# A nanobody against an alphaproteobacterial helix-turn-helix protein

One glutamate stands out on the target, a helix-turn-helix domain protein from Alphaproteobacteria. It sits on a helix, where polar side chains from the CDR1 and CDR2 loops of the binder, a 122-residue nanobody, converge on it.

Target sequence: MLAKMGQAQSSETTELRQAAGAWMREAREARGISQRELAKLLQLDYYTFISQLENGRGRIPPNRYRDWAEALGMDHKIFAKQLLMYYDPVTYEILFADDVTAAGHQEG

Starting nanobody: QVQLVESGGGMVQPGGSLRLSCAASGFTISTAYMSWVRRAPGKGPEWVSTINIVLGRTYYADSVKGRFTISRDNAKNTLYLQMNSLKPEDTALYYCARPIDPFTRDLDYDYWGQGTQVTVSS

Predicted structure:
Amino acid sequence: MLAKMGQAQSSETTELRQAAGAWMREAREARGISQRELAKLLQLDYYTFISQLENGRGRIPPNRYRDWAEALGMDHKIFAKQLLMYYDPVTYEILFADDVTAAGHQEG
Amino acid sequence: QVQLVESGGGMVQPGGSLRLSCAASGFTISTAYMSWVRRAPGKGPEWVSTINIVLGRTYYADSVKGRFTISRDNAKNTLYLQMNSLKPEDTALYYCARPIDPFTRDLDYDYWGQGTQVTVSS
Repeated sequence: MLAKMGQAQSSETTELRQAAGAWMREAREARGISQRELAKLLQLDYYTFISQLENGRGRIPPNRYRDWAEALGMDHKIFAKQLLMYYDPVTYEILFADDVTAAGHQEG
Repeated sequence: QVQLVESGGGMVQPGGSLRLSCAASGFTISTAYMSWVRRAPGKGPEWVSTINIVLGRTYYADSVKGRFTISRDNAKNTLYLQMNSLKPEDTALYYCARPIDPFTRDLDYDYWGQGTQVTVSS
């Protein structure tokens, strides 16, 4: 069960989780598989976990990132980077935005 | 479907100001970042600015930092670029776009509009 759904969240965290859920739905639909089919690939008891994630409730557990990337047909690094953008945007921006904009005195 | 429509371009003298708008329709909730990109005559695309539309953090190319301000109005689904102290080298076709990865050099976007022309000349 999604134990994290009952925890208090900031409005920004909620919006980012909704964006992550929408992104996951887009990735699943691009692969052409249903929530039930994805749940089977991930060996989940019920597809309702996927439905909850796609509606912005909960998060993918980090120990399952490789399984989810493979089920969605995505490169592991790309998948993890994208989830970092939604789940920990501060770390994401430190790692990736500062490379583009921190050198942005002259060379960008 | 996401549609992005830029407006607000025009001719302006050096030192002048313009405010560009980008009206989004069909805006997807999956979008966390939006960008402005420009294409000057005879040149390839150049990243200008990016905003995290949820958190409000903003990022600028060095060539525009301090002169341009990106902002959004989520209630109107509209992205803005306030351009002050315009220079002839700012002359370009300006696009708003949704980046696939906002912080790569590849400028890889899955949605953008047709652009709005900005011309800075005396």

Numbering runs sequentially along each chain and follows no antibody scheme. The glutamate is target Glu93, which forms hydrogen bonds with binder Tyr33, Asn52 and Tyr59 and a salt bridge with binder Arg57. CDR1 and CDR2 also meet the helical stretch from target Glu12 to Glu26, while CDR3 lies against target Tyr92 and Phe96. Every structure and outcome here is computed, with nothing measured in an assay.

## p.Val54Asn

Binder Val54, in CDR2, rests against target Glu12, Glu15 and Leu16. As far as predicted binding goes, p.Val54Asn is strongly detrimental. The mutant has no reliable pose, but asparagine is probably a poor substitute for a compact, branched group beside a leucine.

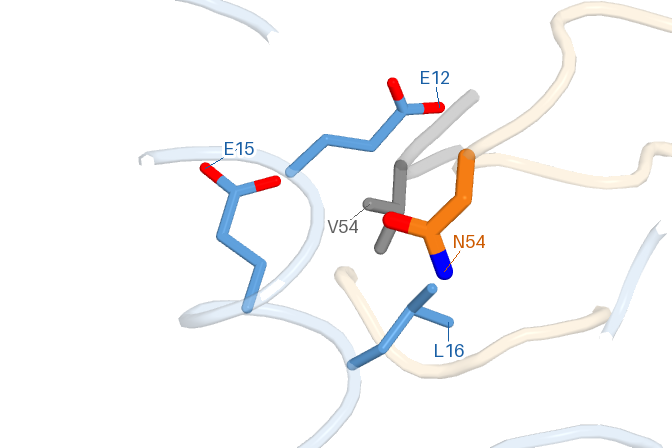
The p.Val54Asn swap, with the old side chain gray, the new one orange, and target Glu12, Glu15 and Leu16 blue. Each close-up shows one of several predicted models, with close polar atoms joined by dashes; the discussion ignores those that don't recur across predictions.

## p.Asp101Glu

In CDR3, binder Asp101 forms a salt bridge with target Lys81 and a hydrogen bond with target Tyr92. With p.Asp101Glu, modelled binding suffers. The new contacts are uncertain, though keeping the negative charge is evidently not enough to preserve the fit.

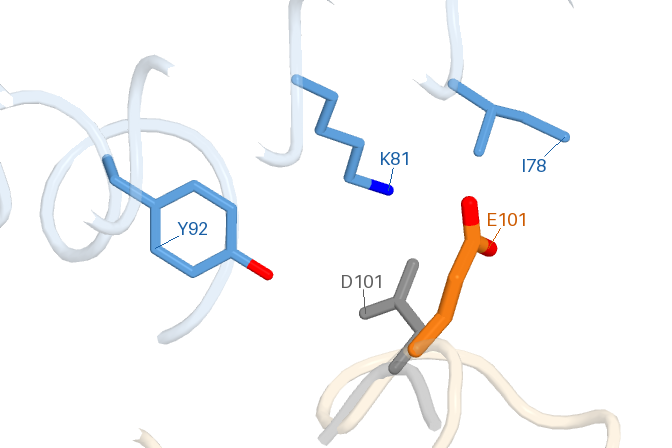
The p.Asp101Glu swap beside target Ile78, Lys81 and Tyr92.

## p.Ile29Ser

Binder Ile29, in CDR1, only grazes target Gln18, Ala19 and Ala22. For the p.Ile29Ser mutant, predicted affinity rises relative to the starting design, and the swap is carried forward. Serine still just brushes the two alanines, so contacts do not explain the gain. A small polar residue may let the loop settle more easily.

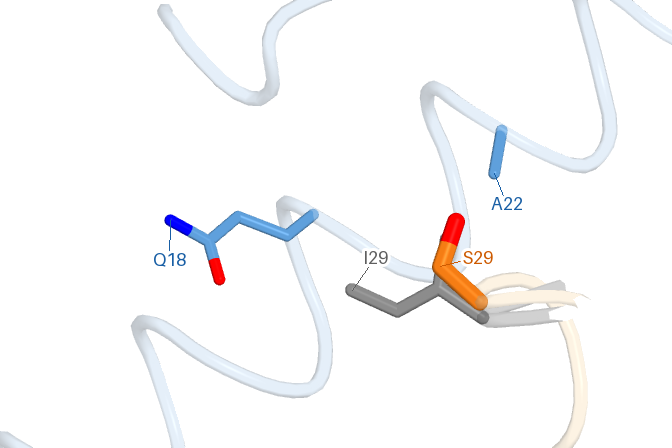
The p.Ile29Ser swap near target Gln18 and Ala22.

## p.Asn52Arg

Binder Asn52, in CDR2, donates a hydrogen bond to target Glu93. The p.Asn52Arg swap is predicted to weaken binding greatly. No dependable pose emerges. Arginine could in principle pair with glutamate, but it is probably too long for the space the short amide occupies.

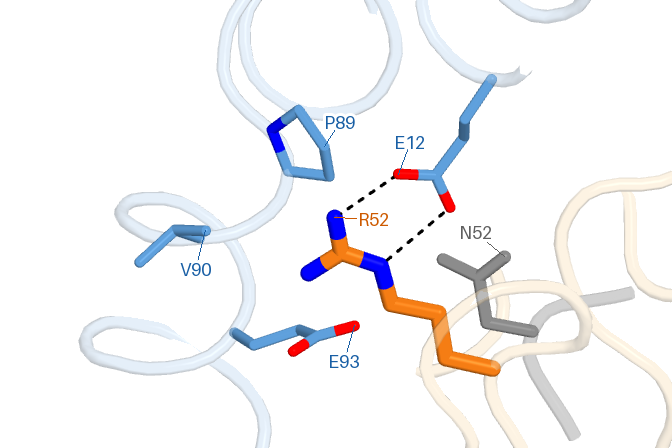
The p.Asn52Arg swap with target Glu12, Pro89, Val90 and Glu93.

## p.Val54Leu

This swap lengthens binder Val54 where it meets target Glu12, Glu15 and Leu16. Against the best design so far, the mutant loses on computed affinity. Leucine keeps only the contact with target Leu16, which suggests that hydrophobicity cannot make up for the wrong shape.

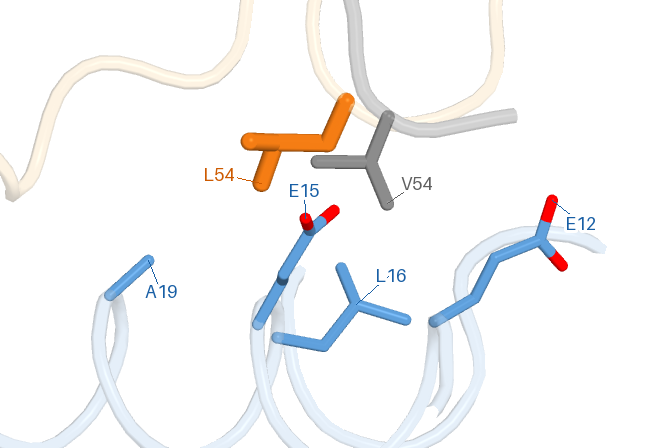
The p.Val54Leu swap beside target Glu12, Glu15, Leu16 and Ala19.

## p.Leu107Phe

Binder Leu107, in CDR3, makes no lasting contact with the target. For predicted binding, p.Leu107Phe is beneficial, and it joins Ser29 in the best design so far. The phenylalanine also stays off the target, but binder Arg105 gains a hydrogen bond to the backbone of target Asp99. The effect is probably indirect, through the shape of CDR3.

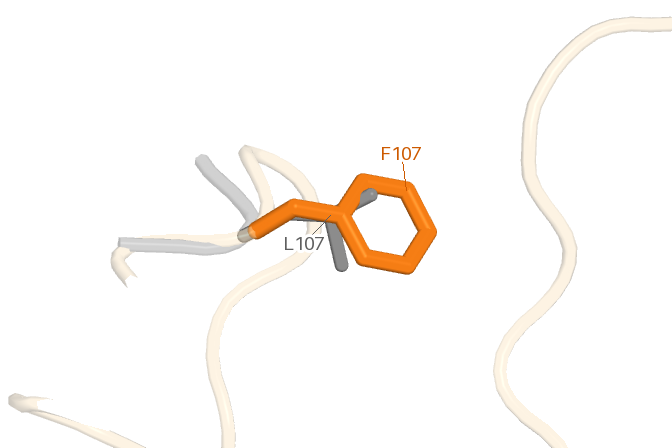
The p.Leu107Phe swap, with no target residue close enough to draw.

## p.Ser29Leu

Binder Ser29 lies at the edge of the interface, skimming target Gln18, Ala19 and Ala22. With p.Ser29Leu, computed binding suffers badly. Leucine touches the same residues just as lightly, while binder Trp47 loses contact with target Thr101 and binder Arg105 loses its bond to target Asp99. Bulk here may disturb how the whole nanobody sits.

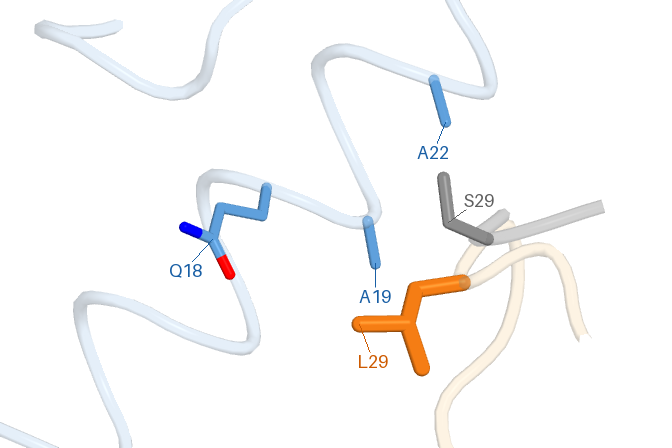
The p.Ser29Leu swap near target Gln18, Ala19 and Ala22.

## p.Ser29Ile

Here binder Ser29, lightly touching the same patch, reverts to isoleucine while Phe107 stays. Predicted affinity falls steeply relative to the best design so far. The mutant cannot be placed with confidence, but the preference for serine holds with either leucine or phenylalanine at binder position 107.

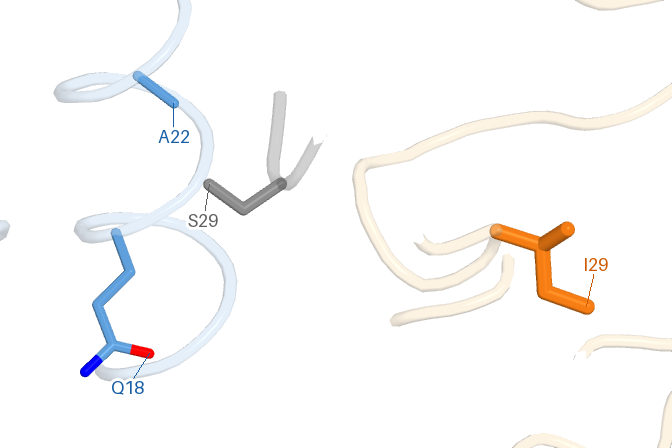
The p.Ser29Ile mutant laid onto the earlier design's pose, with target Gln18 and Ala22.

## p.Asp101Lys

This swap reverses the charge of binder Asp101, the partner of target Lys81 and Tyr92. It sharply weakens modelled binding. There is no trustworthy pose, though repulsion between the new lysine and target Lys81 is a plausible cause.

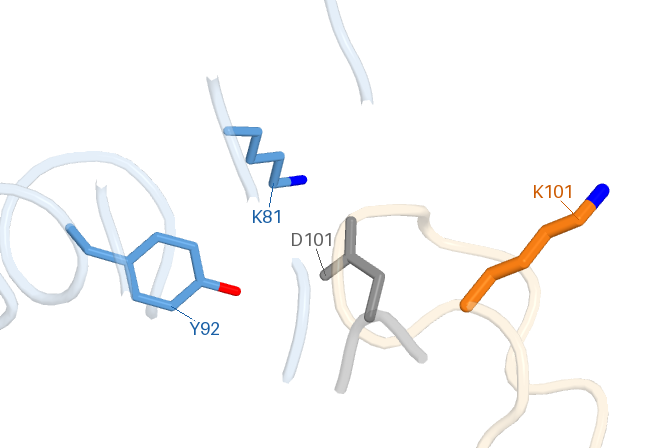
The p.Asp101Lys swap beside target Lys81 and Tyr92.

## p.Ser30Leu

Binder Ser30, in CDR1, nestles against target Ala22 and Trp23 and hydrogen-bonds to target Glu26, with a backbone hydrogen bond to target Tyr86. Against the best design so far, p.Ser30Leu loses heavily on predicted affinity. Leucine merely brushes target Ala19, and the bond from binder Arg105 to target Asp99 disappears. The spot seems to need a small side chain that can hydrogen-bond.

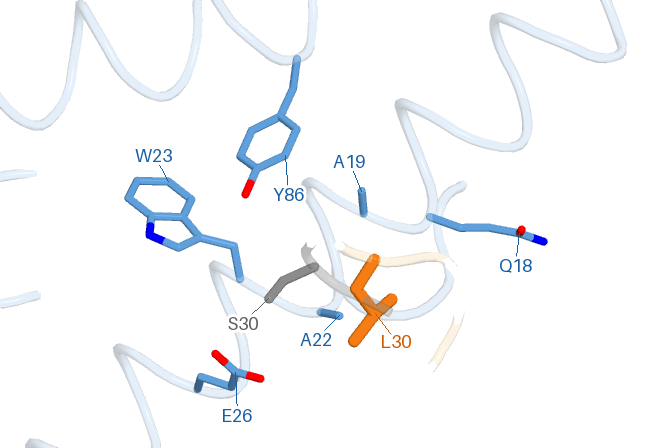
The p.Ser30Leu swap with target Gln18, Ala19, Ala22, Trp23, Glu26 and Tyr86.

## p.Asn52Tyr

An aromatic ring replaces the amide of binder Asn52 that bonds to target Glu93. As far as computed binding goes, p.Asn52Tyr is highly detrimental. The pose is unresolved. Tyrosine can donate a hydrogen bond, but its hydroxyl probably lies too far out to recreate this one.

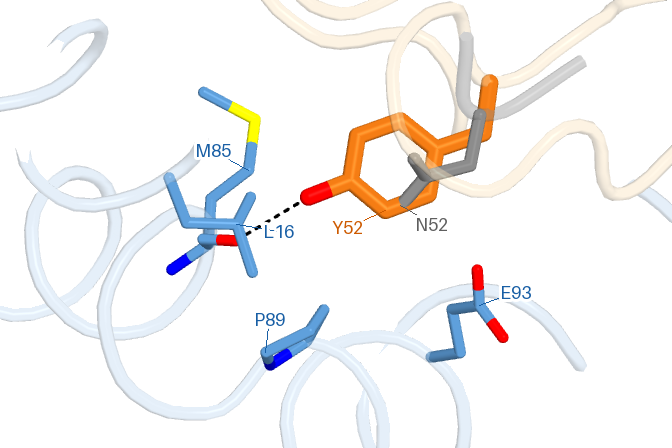
The p.Asn52Tyr swap among target Leu16, Met85, Pro89 and Glu93.

## p.Phe103Leu

Binder Phe103, in CDR3, lies across target Tyr92, Glu93, Phe96, Ala97 and Val100. With p.Phe103Leu, predicted binding suffers severely. No contacts can be assigned reliably, but leucine likely covers this largely nonpolar patch less well than a broad, flat ring.

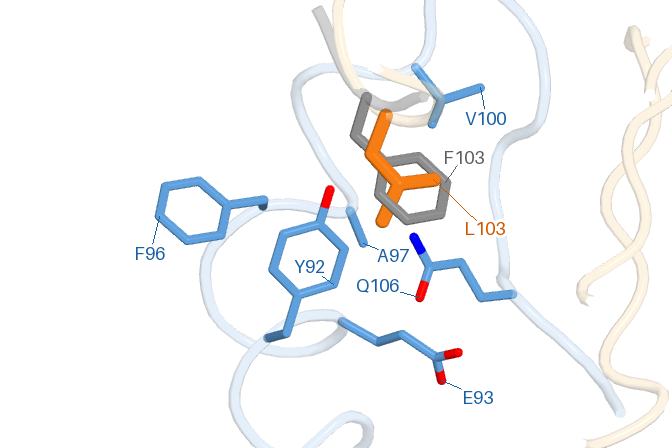
The p.Phe103Leu swap with target Tyr92, Glu93, Phe96, Ala97 and Val100.

## p.Asp101Leu

This swap removes the carboxylate through which binder Asp101 engages target Lys81 and Tyr92. For the p.Asp101Leu mutant, computed affinity rises, and the swap is kept alongside Ser29 and Phe107.

Leucine settles against target Ile78, Lys81, Gln82 and Tyr92, and the pose shifts. Binder Pro102 gains contact with target Met85 and a backbone hydrogen bond to target Tyr92, and binder Thr104 reaches target Phe96. In exchange, binder Tyr33, Trp47 and Phe103 lose their packing against target Tyr92, Thr101 and Glu93, respectively. The site apparently rewards nonpolar packing, perhaps including the lysine's carbon chain, more than a salt bridge whose partners must shed water to pair.

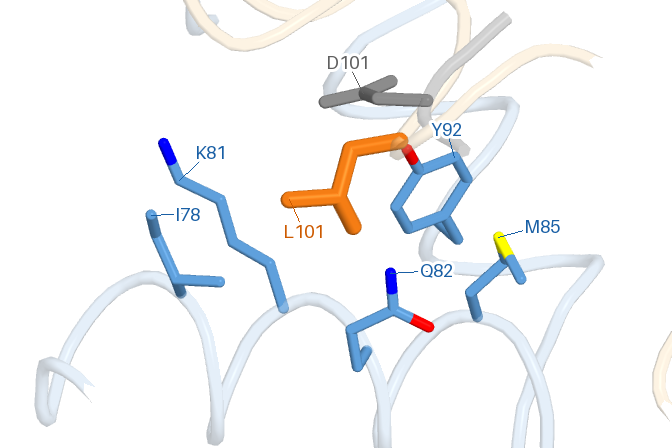
The p.Asp101Leu swap among target Ile78, Lys81, Gln82, Met85 and Tyr92.

## p.Asn52Phe

Binder Asn52 still hydrogen-bonds to target Glu93 in the shifted pose. The p.Asn52Phe swap greatly weakens predicted binding. The ring meets target Leu16 and Pro89, but the bond is gone and the nanobody moves. Binder Ala32, Tyr33 and Tyr59 lose their packing against target Tyr86, Glu93 and Ala97, respectively. As with arginine and tyrosine, size is the likely problem.

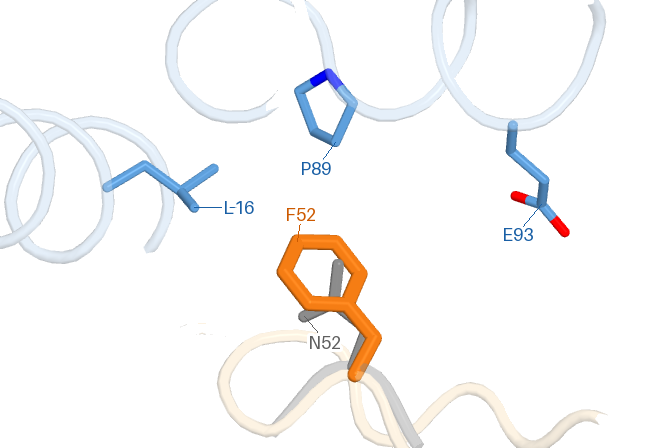
The p.Asn52Phe swap beside target Leu16, Pro89 and Glu93.

## p.Ile100Lys

Binder Ile100, in CDR3, makes only glancing contact with target Gln82. Against the best design so far, p.Ile100Lys roughly ties on modelled affinity and is not kept. The lysine gains a backbone hydrogen bond to target Gln82, while binder Asp106 loses a salt bridge with target Lys81. These changes may offset each other.

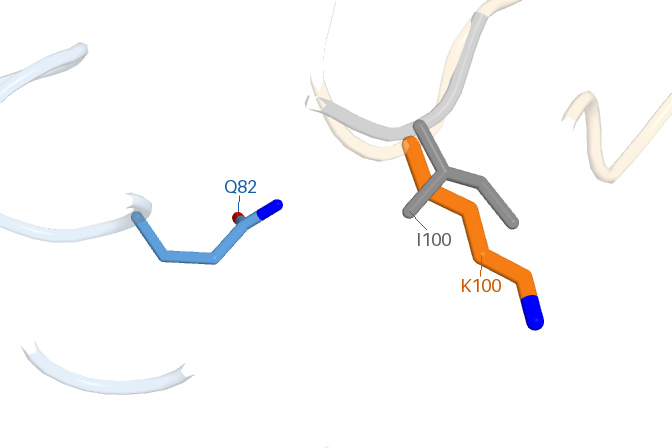
The p.Ile100Lys swap near target Gln82.

## p.Val54Thr

A hydroxyl replaces a methyl of binder Val54, next to target Glu12, Glu15 and Leu16. For predicted binding, p.Val54Thr is about neutral, and valine stays. Threonine keeps the same contacts. Unlike asparagine and leucine, it shares valine's branching at the beta carbon, so shape appears to matter more than polarity.

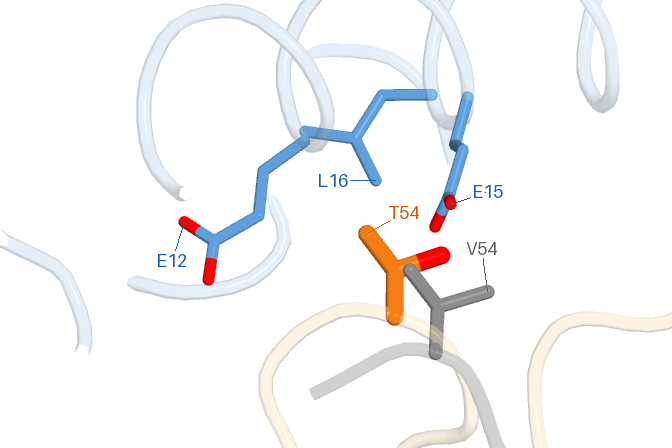
The p.Val54Thr swap beside target Glu12, Glu15 and Leu16.

## p.Ser29Phe

Binder Ser29 now just grazes target Ala19 and Ala22. With p.Ser29Phe, modelled binding suffers greatly. The ring finds no stable contact and the pose moves. Binder Thr31 and Ile53 reach target Ala19 and Leu16, respectively, but binder Ser30 loses its hold on target Ala22, Trp23 and Glu26. A small residue at position 29 may help its neighbour stay seated.

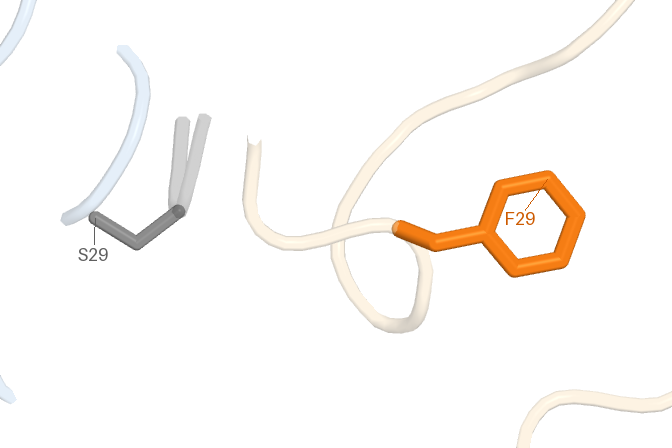
The p.Ser29Phe swap, with the old binder laid onto the new pose and no target residue close enough to draw.

## p.Phe103Met

In the best design so far, binder Phe103 covers target Phe96, Ala97 and Val100. For the p.Phe103Met mutant, predicted affinity falls. The pose shifts, methionine lies against target Tyr92, Glu93 and Ala97, and binder Leu101 loses contact with target Tyr92. A flexible chain seems unable to replace the ring's broad surface.

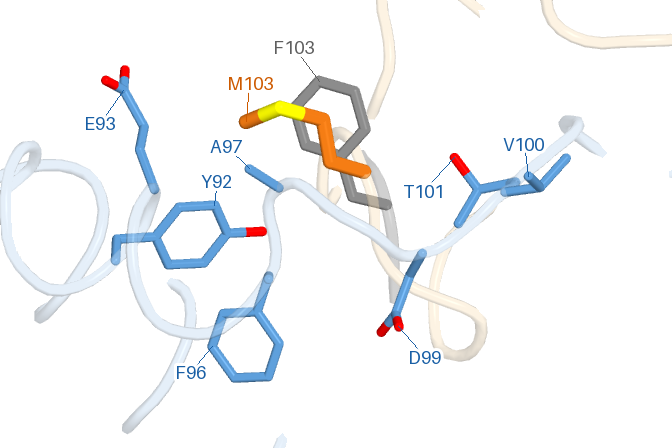
The p.Phe103Met swap with target Tyr92, Glu93, Phe96, Ala97 and Val100.

## The design with p.Ile29Ser, p.Asp101Leu and p.Leu107Phe

The best design overall carries these three swaps. It is predicted to bind far better than the starting nanobody, although its modelled interface is only moderately confident.

Final sequence: QVQLVESGGGMVQPGGSLRLSCAASGFTSSTAYMSWVRRAPGKGPEWVSTINIVLGRTYYADSVKGRFTISRDNAKNTLYLQMNSLKPEDTALYYCARPILPFTRDFDYDYWGQGTQVTVSS

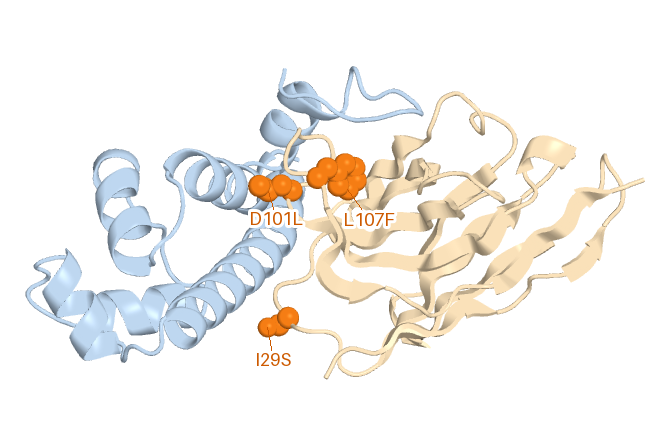
The whole final complex, with the target pale blue, the binder pale orange and the side chains that differ from the start as orange spheres.

## What this target wants from a binder

Around target Glu93, the predictions favor a short polar residue at binder position 52, where asparagine far outperforms arginine, tyrosine and phenylalanine. Binder Tyr33, Arg57 and Tyr59 complete that network, though none of them is varied here.

In CDR3, they favor nonpolar packing: leucine at position 101 against target Ile78, Lys81, Gln82 and Tyr92, and phenylalanine at 103 over target Phe96, Ala97 and Val100. Phenylalanine at binder position 107 seems to help indirectly, and position 100 accepts lysine about as well as isoleucine.

Along the target's Glu12 to Glu26 stretch, they favor small side chains on the binder: serine at 29, a hydrogen-bonding serine at 30, and beta-branched valine or threonine at 54.

The binder choices they disfavor are bulk at 29, 30 or 52, asparagine or leucine at 54, a charge at 101 (especially a positive one), and loss of the aromatic ring at 103.